# Nanobody design against a YCII-related domain-containing protein

The target was a YCII-related domain-containing protein from Actinomycetes.

Target sequence: MIWYLVIRRSERPVMESQRTLEEHLVWMRGQHERGSVLISGPSSDGTMGLYVARARSRSDAEAIAQSDPLVRDGQATIEIIEWHVHQMLGIGPFDVDALQRVEGRA

Starting nanobody, numbered sequentially along the chain: QVQLVESGGGLVQAGGSLRLSCAASGFTSRIFIVYWYRQAPGKEREWVAAINVASGKTEYADSVKGRFTISRDNAKNTVYLQMNSLKPEDTAVYYCYVFNDGSYWGQGTQVTVSA

Predicted starting complex, target first:
């Protein structure tokens, strides 16, 4: 499994029905529950939605990103960056495939 | 407790103006985008306008462009909808909506535009 930083950009408020906005929240919840998205949130200026996706390939990460209701209507753009996480705050070396800390515990 | 409170609705003659307010409180995370929606009797709720309260950037439905203006007062945690040149078809309950870590709706304020 490879980790991808996904950036959804919109310089202006997305012009969507409330149904589409609510579908996005359900979609994101589902991605978290499946383990396809590990962390997510907006940028501090509100112009970007950012998340870390876990996928077997870039094409699989692209499929996840394109399934976002906020992307399907063409008002936002997607950038996908393959990302190698070496450290996480407070836990040291991390095994991204096992989703657990890598250390000598014995 | 999260609350969105709309105010400023009422009865107005066609061609008149109203200013709606949406006051937000109780949010633990930063609010980024505030929307106005409206629902006319027997119709689905429709999007009217939106503002990114961090950047100030706005969007409007085509049916209200040039007549409605959305604005913010971040010190008061309040968003306004100035509605000018009102038409009978603008008659609806107007809701503010926050799309954040969840879906948050106000109770709505009635706007009635008589011919």
């Amino acid at each position: 499994m490879i980790w991808y930083l996904v950036i959804r950009r919109s310089e202006r408020p997305v012009m969507e029905s409330q149904r589409t906005l609510e579908e996005h929240l359900v979609w994101m919840r589902g991605q978290h529950e499946r383990g396809s998205v590990l962390i997510s949130g907006p940028s501090s200026d509100g112009t970007m939605g950012l998340y870390v996706a876990r996928a077997r390939s870039r094409s699989d990460a692209e499929a996840i990103a394109q399934s976002d209701p906020l992307v399907r209507d063409g008002q936002a753009t997607i950038e996908i960056i393959e990302w190698h996480v070496h450290q996480m705050l407070g836990i040291g070396p991390f095994d991204v495939d096992a989703l657990q800390r890598v250390e000598g515990r014995a | 407790q999260v609350q969105l409170v709309e105010s400023g609705g009422g009865l107005v003659q066609a061609g008149g103006s109203l200013r709606l307010s949406c006051a937000a409180s109780g949010f633990t995370s930063r609010i980024f985008i505030v929307y106005w929606y409206r629902q006319a009797p027997g119709k689905e709720r429709e999007w009217v306008a939106a503002i990114n309260v961090a950047s100030g950037k706005t969007e409007y439905a085509d049916s209200v462009k040039g007549r409605f203006t959305i604005s913010r007062d971040n010190a008061k945690n309040t968003v306004y909808l100035q509605m000018n040149s009102l038409k009978p078809e603008d008659t609806a309950v107007y809701y503010c909506y926050v799309f954040n870590d969840g879906s948050y709706w106000g109770q709505g304020t009635q706007v009635t535009v008589s011919a």

All structures and effects on binding are estimates from computer modelling, not measurements.

## CDR2

The first mutant changed the binder's Ala50 to Gly and Asn52 to Gln. Neither had assignable contacts, because the starting design, the initial reference, could not be placed reliably on the target. When the pair was introduced, predicted binding declined. The mutant had no reliable pose either, leaving the decline unexplained.

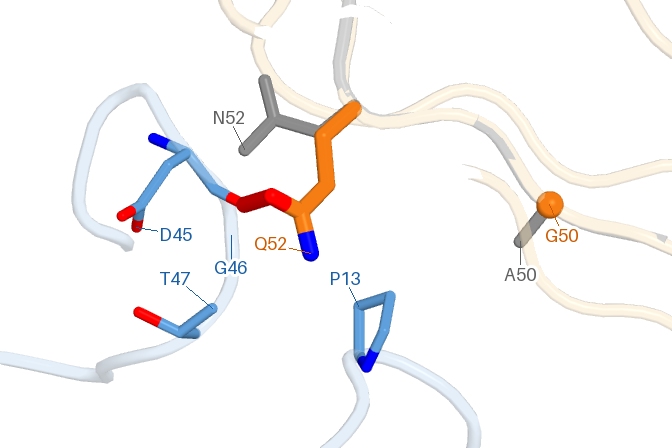
Ala50 to Gly and Asn52 to Gln near target Pro13, Asp45, Gly46 and Thr47, with the old binder laid onto the new pose (old side chains gray, new ones orange, target residues blue). Each close-up shows one of several predicted models, with close polar atoms joined by dashes; the text counts only contacts that most of the models share.

Ser55, also without assignable contacts, was changed to Lys. Carrying this substitution, the binder was predicted to bind better, and it became the reference. A defined pose emerged with Lys55 against target Asp45, whose negative charge may have suited the long, positive side chain.

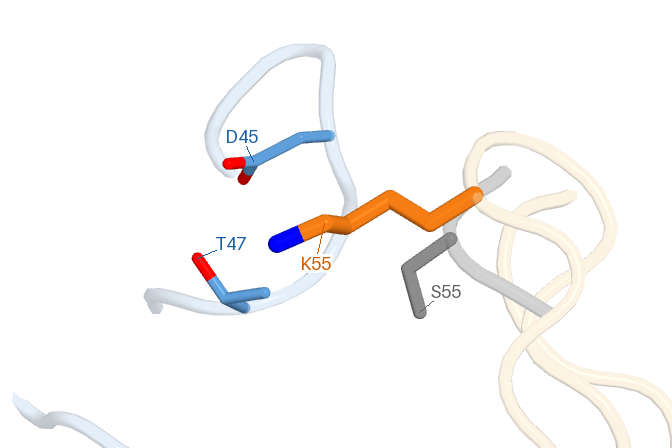
Ser55 to Lys, with target Asp45 and Thr47.

## CDR3

The binder's Asp101, which only grazed target Leu25, was changed to Trp. Compared with the reference, this was predicted to reduce affinity. The pose became uncertain, perhaps because the large ring was hard to accommodate in this loop.

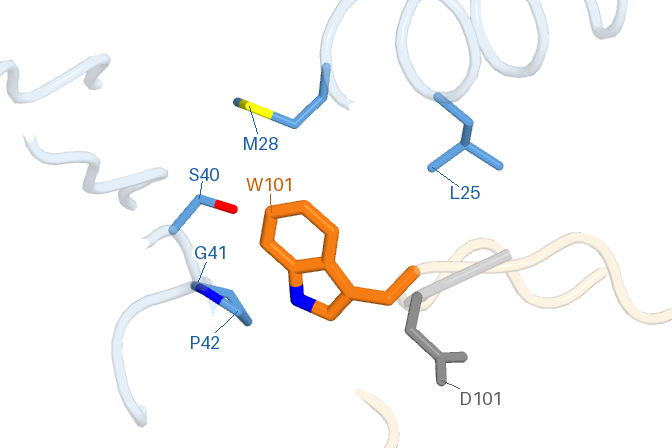
Asp101 to Trp, with target Leu25, Met28 and Pro42.

The next mutant combined Asp101 to Trp with Gly102 to Arg. Both original residues lay in marginal contact with target Leu25. The pair made the binder bind worse in the model, again without a dependable pose. Trp101 had already done this alone, so little could be learned about Arg102.

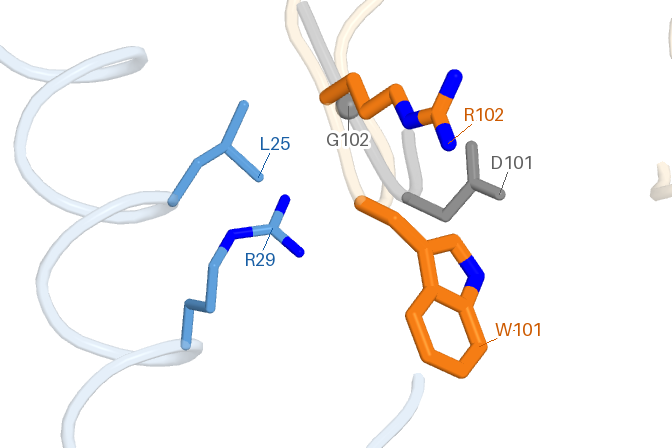
Asp101 to Trp and Gly102 to Arg laid onto the reference pose, with target Leu25 and Arg29.

Phe99 to Tyr was tested with Ser103 to Asn. Phe99 rested against target Leu21, His24, Leu25 and Leu70, while Ser103 hydrogen-bonded to target Glu22. Adding these substitutions was expected to make binding much weaker. No clear pose remained. A hydroxyl in a largely hydrophobic patch or a disturbed hydrogen bond could each have contributed.

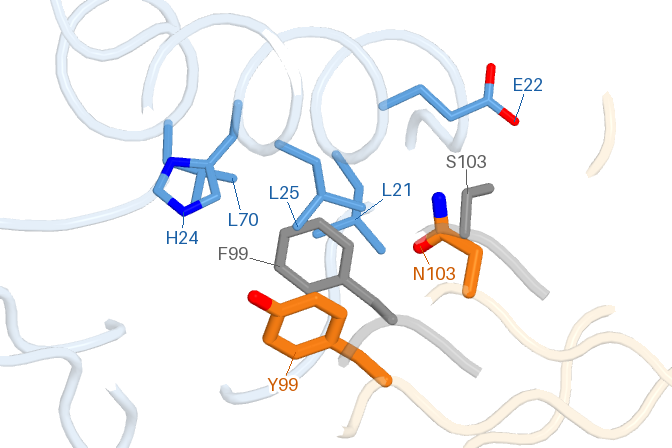
Phe99 to Tyr and Ser103 to Asn, with target Leu21, Glu22, His24, Leu25 and Leu70.

## CDR1 and CDR2

Tyr35 in CDR1, which lay against target Leu21, was changed to Ile. This strongly disfavored predicted binding, and the binder could no longer be placed with confidence. Ile is hydrophobic too, so the reach, flat ring or hydroxyl of Tyr probably mattered.

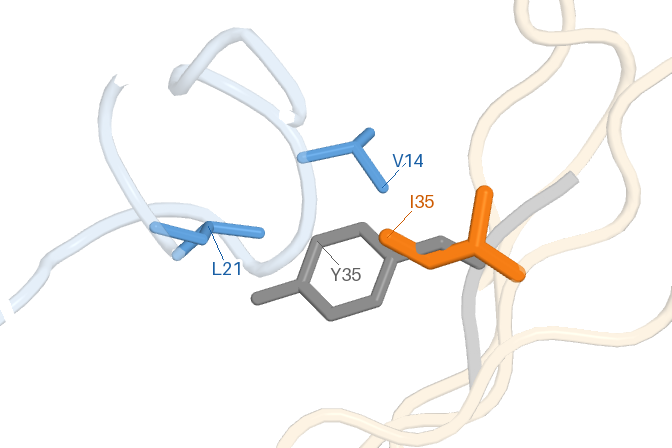
Tyr35 to Ile, with target Val14 and Leu21.

Asn52 in CDR2, which hydrogen-bonded to the backbone of target Asp45, was changed to Val. With Val in place, modelled binding improved, and the mutant became the reference. Val52 packed against Asp45, and the binder's Ile33, Tyr35 and Ala50 all gained contact with target Val14. Meanwhile, binder Phe32 left target Ser44, and binder Tyr37 lost its contacts with target Ser17 and the Glu16 backbone. A compact nonpolar residue apparently let the binder settle around Val14, outweighing the lost hydrogen bonds.

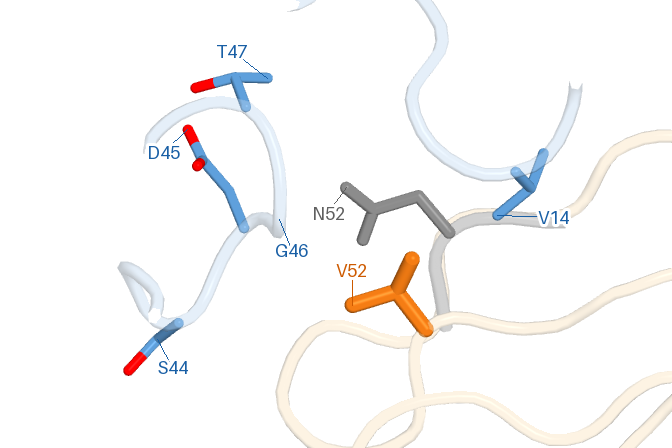
Asn52 to Val, with target Val14, Ser44, Asp45 and Gly46.

## Across the three loops

Lys57 to Arg in CDR2 was paired with Tyr97 to Trp in CDR3. Lys57 had brushed target Glu11, and Tyr97 had packed against target Gln18. Carrying both, the binder showed better predicted binding, and both were kept.

Arg57 lay against target Pro13, and Trp97 spanned target Gln18, Leu21 and Glu22. Binder Glu59 traded a salt bridge with target Arg12 for packing on Met15. Binder Lys65 was no longer near the like-charged Arg12, and Ala50 loosened from target Val14. Broader coverage of the helix by Trp was a plausible benefit, though neither substitution was tested alone.

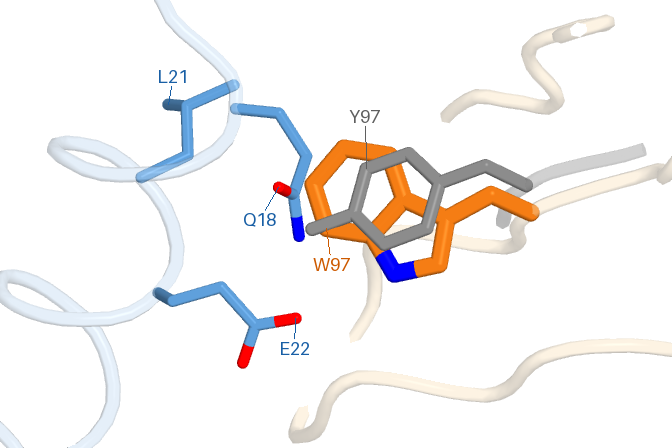
Tyr97 to Trp, with target Gln18, Leu21 and Glu22.

Tyr35, which now packed against target Val14 and hydrogen-bonded to its backbone, was changed to Ser. Relative to the reference, this was predicted to reduce affinity sharply. Ser35 made no lasting contact, and packing on target Glu22 passed from binder Trp97 to Ser103. Ser retained a hydroxyl but was probably too short to deliver it to the target.

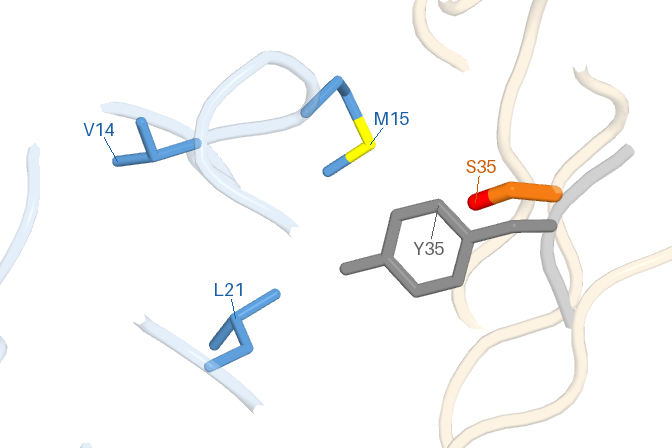
Tyr35 to Ser, with target Val14, Met15 and Leu21.

Ile33 to Ser was combined with Arg57 to Ser. Ile33 had touched target Val14 lightly, and Arg57 had rested on target Pro13. The model had this mutant binding far worse, with no reliable pose. Shortening both side chains may have removed too much of the surface facing this target loop.

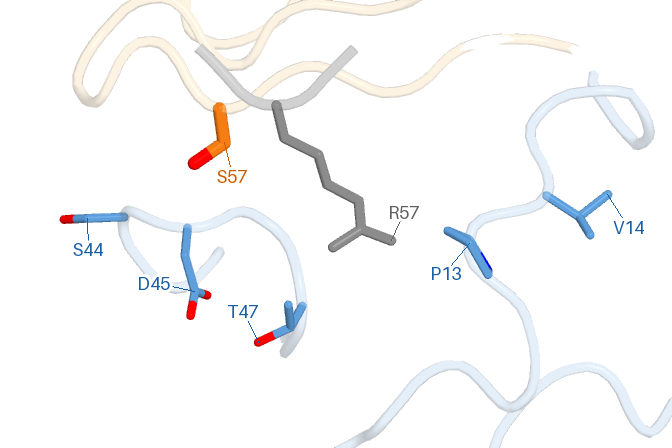
Arg57 to Ser, with target Pro13, Val14 and Asp45.

The next mutant changed Phe32 to Trp and Lys55 to Arg. Phe32 had packed against target Pro42 and Gly46, and Lys55 against target Ser44 and Asp45. Adding the pair was expected to weaken binding. Both larger side chains kept the same partners, so the contacts did not explain the decline.

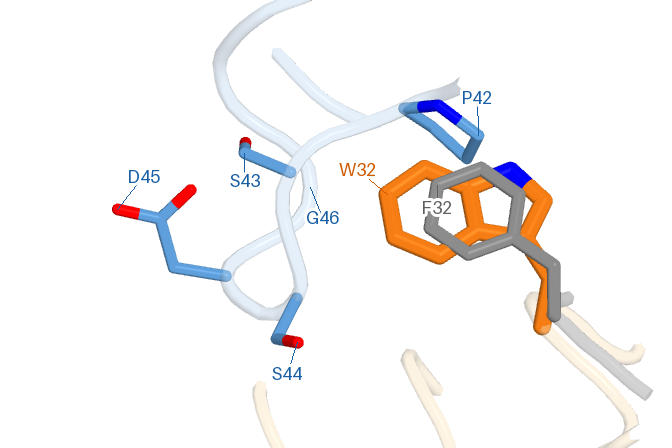
Phe32 to Trp, with target Pro42, Ser44, Asp45 and Gly46.

Phe32 to Tyr was then tested with Ser103 to Tyr, replacing the ring on target Pro42 and Gly46 and the serine hydrogen-bonded to target Glu22. Together they heavily disfavored computed binding and left the pose unresolved. Either the added hydroxyl at 32 or the bulk at 103 could have been responsible.

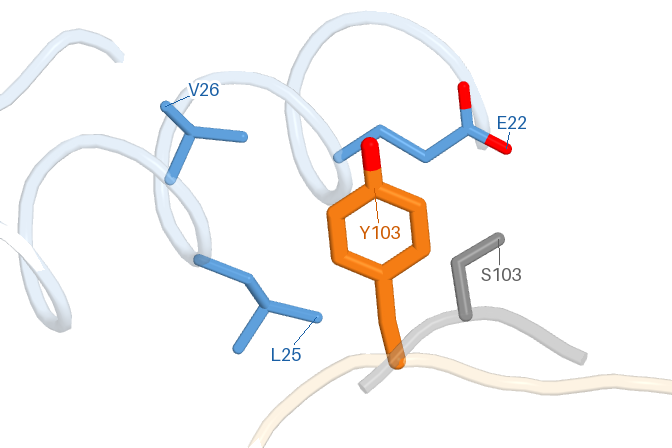
Ser103 to Tyr, with target Glu22, Leu25 and Val26.

Ile33 to Tyr came with Trp97 to Ser. Ile33 had grazed target Val14, and Trp97 had covered target Gln18, Leu21 and Glu22. When both were introduced, predicted binding fell steeply. The pose shifted: Tyr33 reached target Pro13 and Gly46, while Ser97 had no stable partner. Binder Glu59 lost target Met15, and Ser103 gained packing on target Glu22. The ring added at 33 apparently could not replace the one removed at 97, and may itself have displaced the binder.

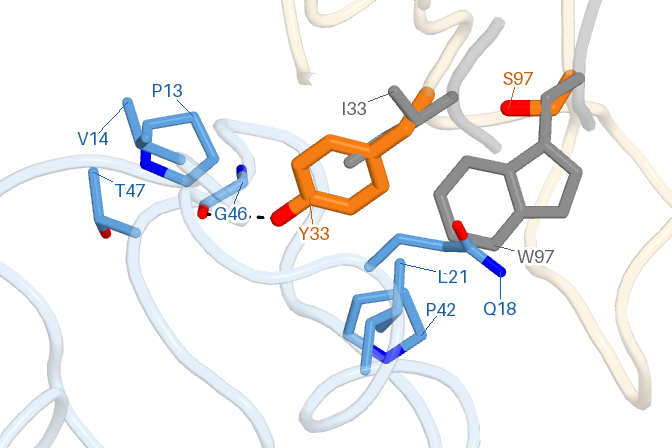
Ile33 to Tyr and Trp97 to Ser, with target Pro13, Val14, Gln18, Leu21 and Gly46.

## Contacts with the target's helix and Val14 loop

The binder's Phe99, which packed against target Leu21 and Leu25, was changed to Ser. Carrying Ser, the binder was impaired in modelled binding. Ser99 only skimmed Leu25, and binder Tyr35 lost its packing on target Val14, although Ser103 gained some on target Glu22. A small polar residue probably left the leucines poorly covered.

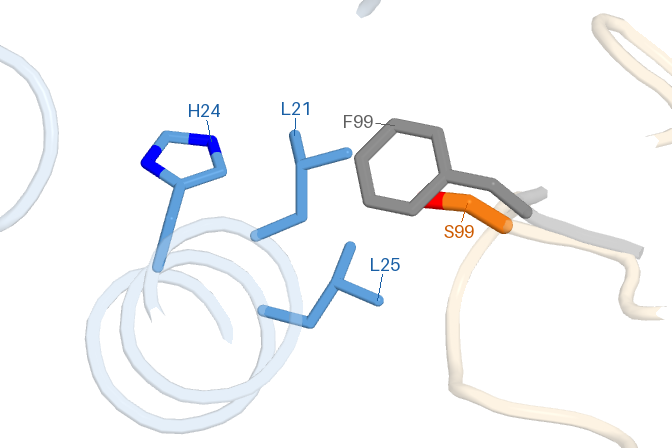
Phe99 to Ser, with target Leu21, His24 and Leu25.

Tyr35, with its packing and backbone hydrogen bond at target Val14, was changed to His. This was predicted to reduce affinity greatly compared with the reference, and no trustworthy pose remained. Taken with the Ile and Ser mutants, this suggested that the site needed the full-length ring and hydroxyl of Tyr.

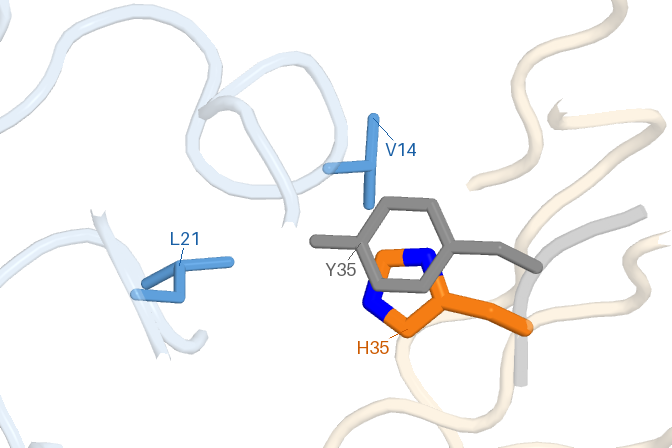
Tyr35 to His, with target Val14 and Leu21.

Lys55 to Gly was paired with Trp97 to Ile. Lys55 had lain along target Ser44 and Asp45, and Trp97 along target Gln18, Leu21 and Glu22. In the prediction, the pair made the binder bind much worse. Neither new residue held a contact. Binder Phe32 also lost target Gly46, and Ser103 lost its hydrogen bond to target Glu22. Trimming both side chains probably loosened two separate parts of the interface.

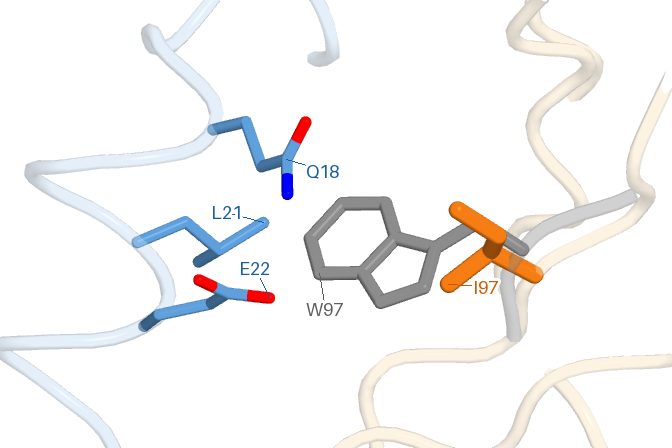
Trp97 to Ile, with target Gln18, Leu21 and Glu22.

Ala50, in slight contact with target Val14, was changed to Glu. Adding Glu was expected to make binding far weaker, and the binder had no dependable placement. A longer, charged side chain probably fitted poorly beside the nonpolar valine.

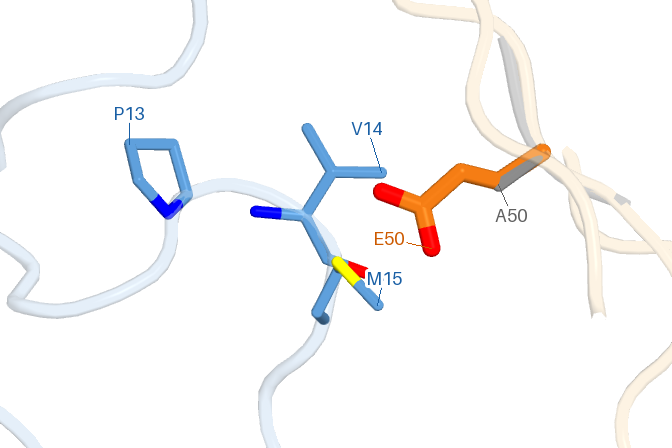
Ala50 to Glu laid onto the reference pose, with target Pro13, Val14 and Met15.

Phe99 to Val was combined with Gly102 to Arg. Phe99 had packed against target Leu21 and Leu25, while Gly102 had scarcely reached Leu25. These substitutions favored predicted binding, and the mutant became the reference.

Val99 kept both leucine contacts, suggesting that a hydrophobic residue sufficed without a ring. Arg102 packed against target Arg29, and the backbone of binder Asp101 gained a hydrogen bond to that same residue. Arginines can stack despite their like charges, and the added contacts may have outweighed the repulsion. The two substitutions' contributions could not be separated.

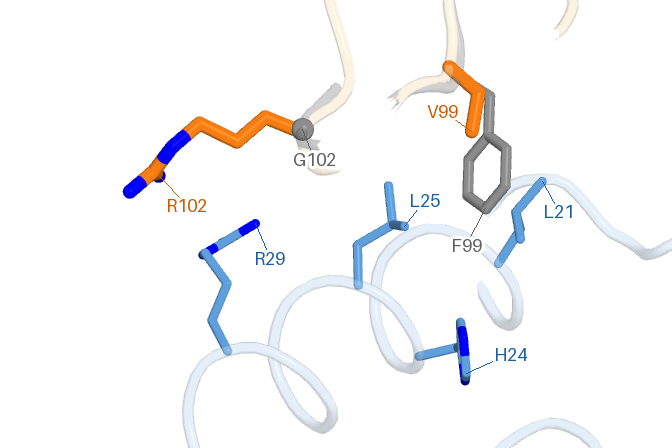
Phe99 to Val and Gly102 to Arg, with target Leu21, His24, Leu25 and Arg29.

Arg57 to Val was tested with Trp97 to Tyr. In this reference, Arg57 packed against target Val14, and Trp97 against target Gln18 and Leu21. When the pair was introduced, computed binding declined.

Val57 only brushed target Pro13 and Asp45, while Tyr97 packed against target Gln18 and Glu22 and hydrogen-bonded to the latter. Binder Ala50 and Val52 gained contact with target Val14 and Pro13, respectively, and Glu59 swapped target Met15 for the Arg12 salt bridge. Binder Tyr35 lost its hydrogen bond to the Val14 backbone. The new polar contacts apparently did not repay the losses.

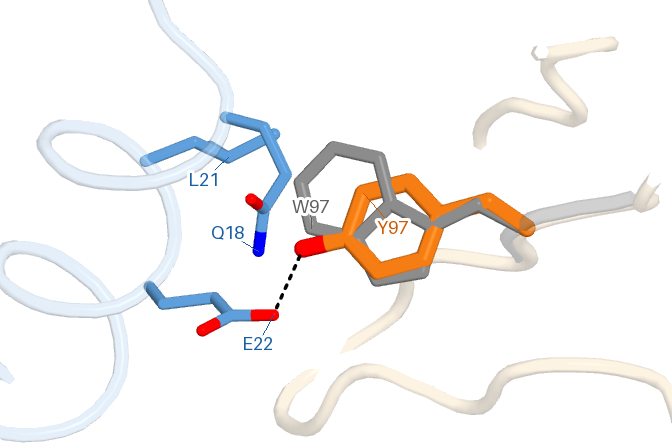
Trp97 to Tyr, with target Gln18, Leu21 and Glu22.

## The whole interface

The best design carried Asn52 to Val, Ser55 to Lys, Lys57 to Arg, Tyr97 to Trp, Phe99 to Val and Gly102 to Arg. It was predicted to bind far better than the starting nanobody, in a confidently modelled pose.

Final sequence: QVQLVESGGGLVQAGGSLRLSCAASGFTSRIFIVYWYRQAPGKEREWVAAIVVAKGRTEYADSVKGRFTISRDNAKNTVYLQMNSLKPEDTAVYYCWVVNDRSYWGQGTQVTVSA

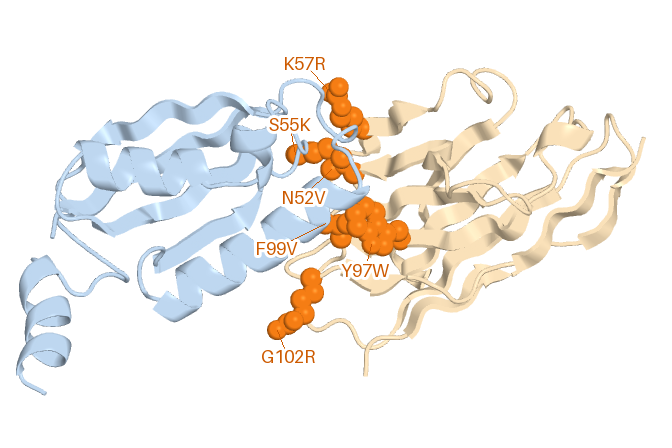
The final complex, with the target pale blue, the binder pale orange and side chains that differ from the start as orange spheres.

At the target's Val14 and Met15, the predictions favored close packing by binder Ile33, Tyr35, Arg57, Glu59 and framework Trp47. Tyr35 had the clearest support: it bridged target Val14 and Leu21, hydrogen-bonded to the Val14 backbone, and could not be replaced by Ile, Ser or His. The small Ala50 was preferred to Glu.

Along the target loop from Pro42 to Gly46, the predictions favored a compact nonpolar Val at binder position 52 and a long, positive Lys at 55, with Phe32 covering target Pro42 and Gly46.

On the target helix, they favored a broad aromatic Trp at binder position 97 over Gln18 and Leu21, with framework Tyr37 and Trp105 also meeting Gln18. Position 99 suited a hydrophobic side chain against target Leu21 and Leu25, and Arg102 and the Asp101 backbone extended the interface to target Arg29.

The predictions argued against replacing Tyr35, putting Glu at 50, a small polar residue at 99 or a bulky ring at 101. Shrinking 55, 57 or 97 and enlarging 32 or 103 were also disfavored, though only in mutants that carried a second substitution.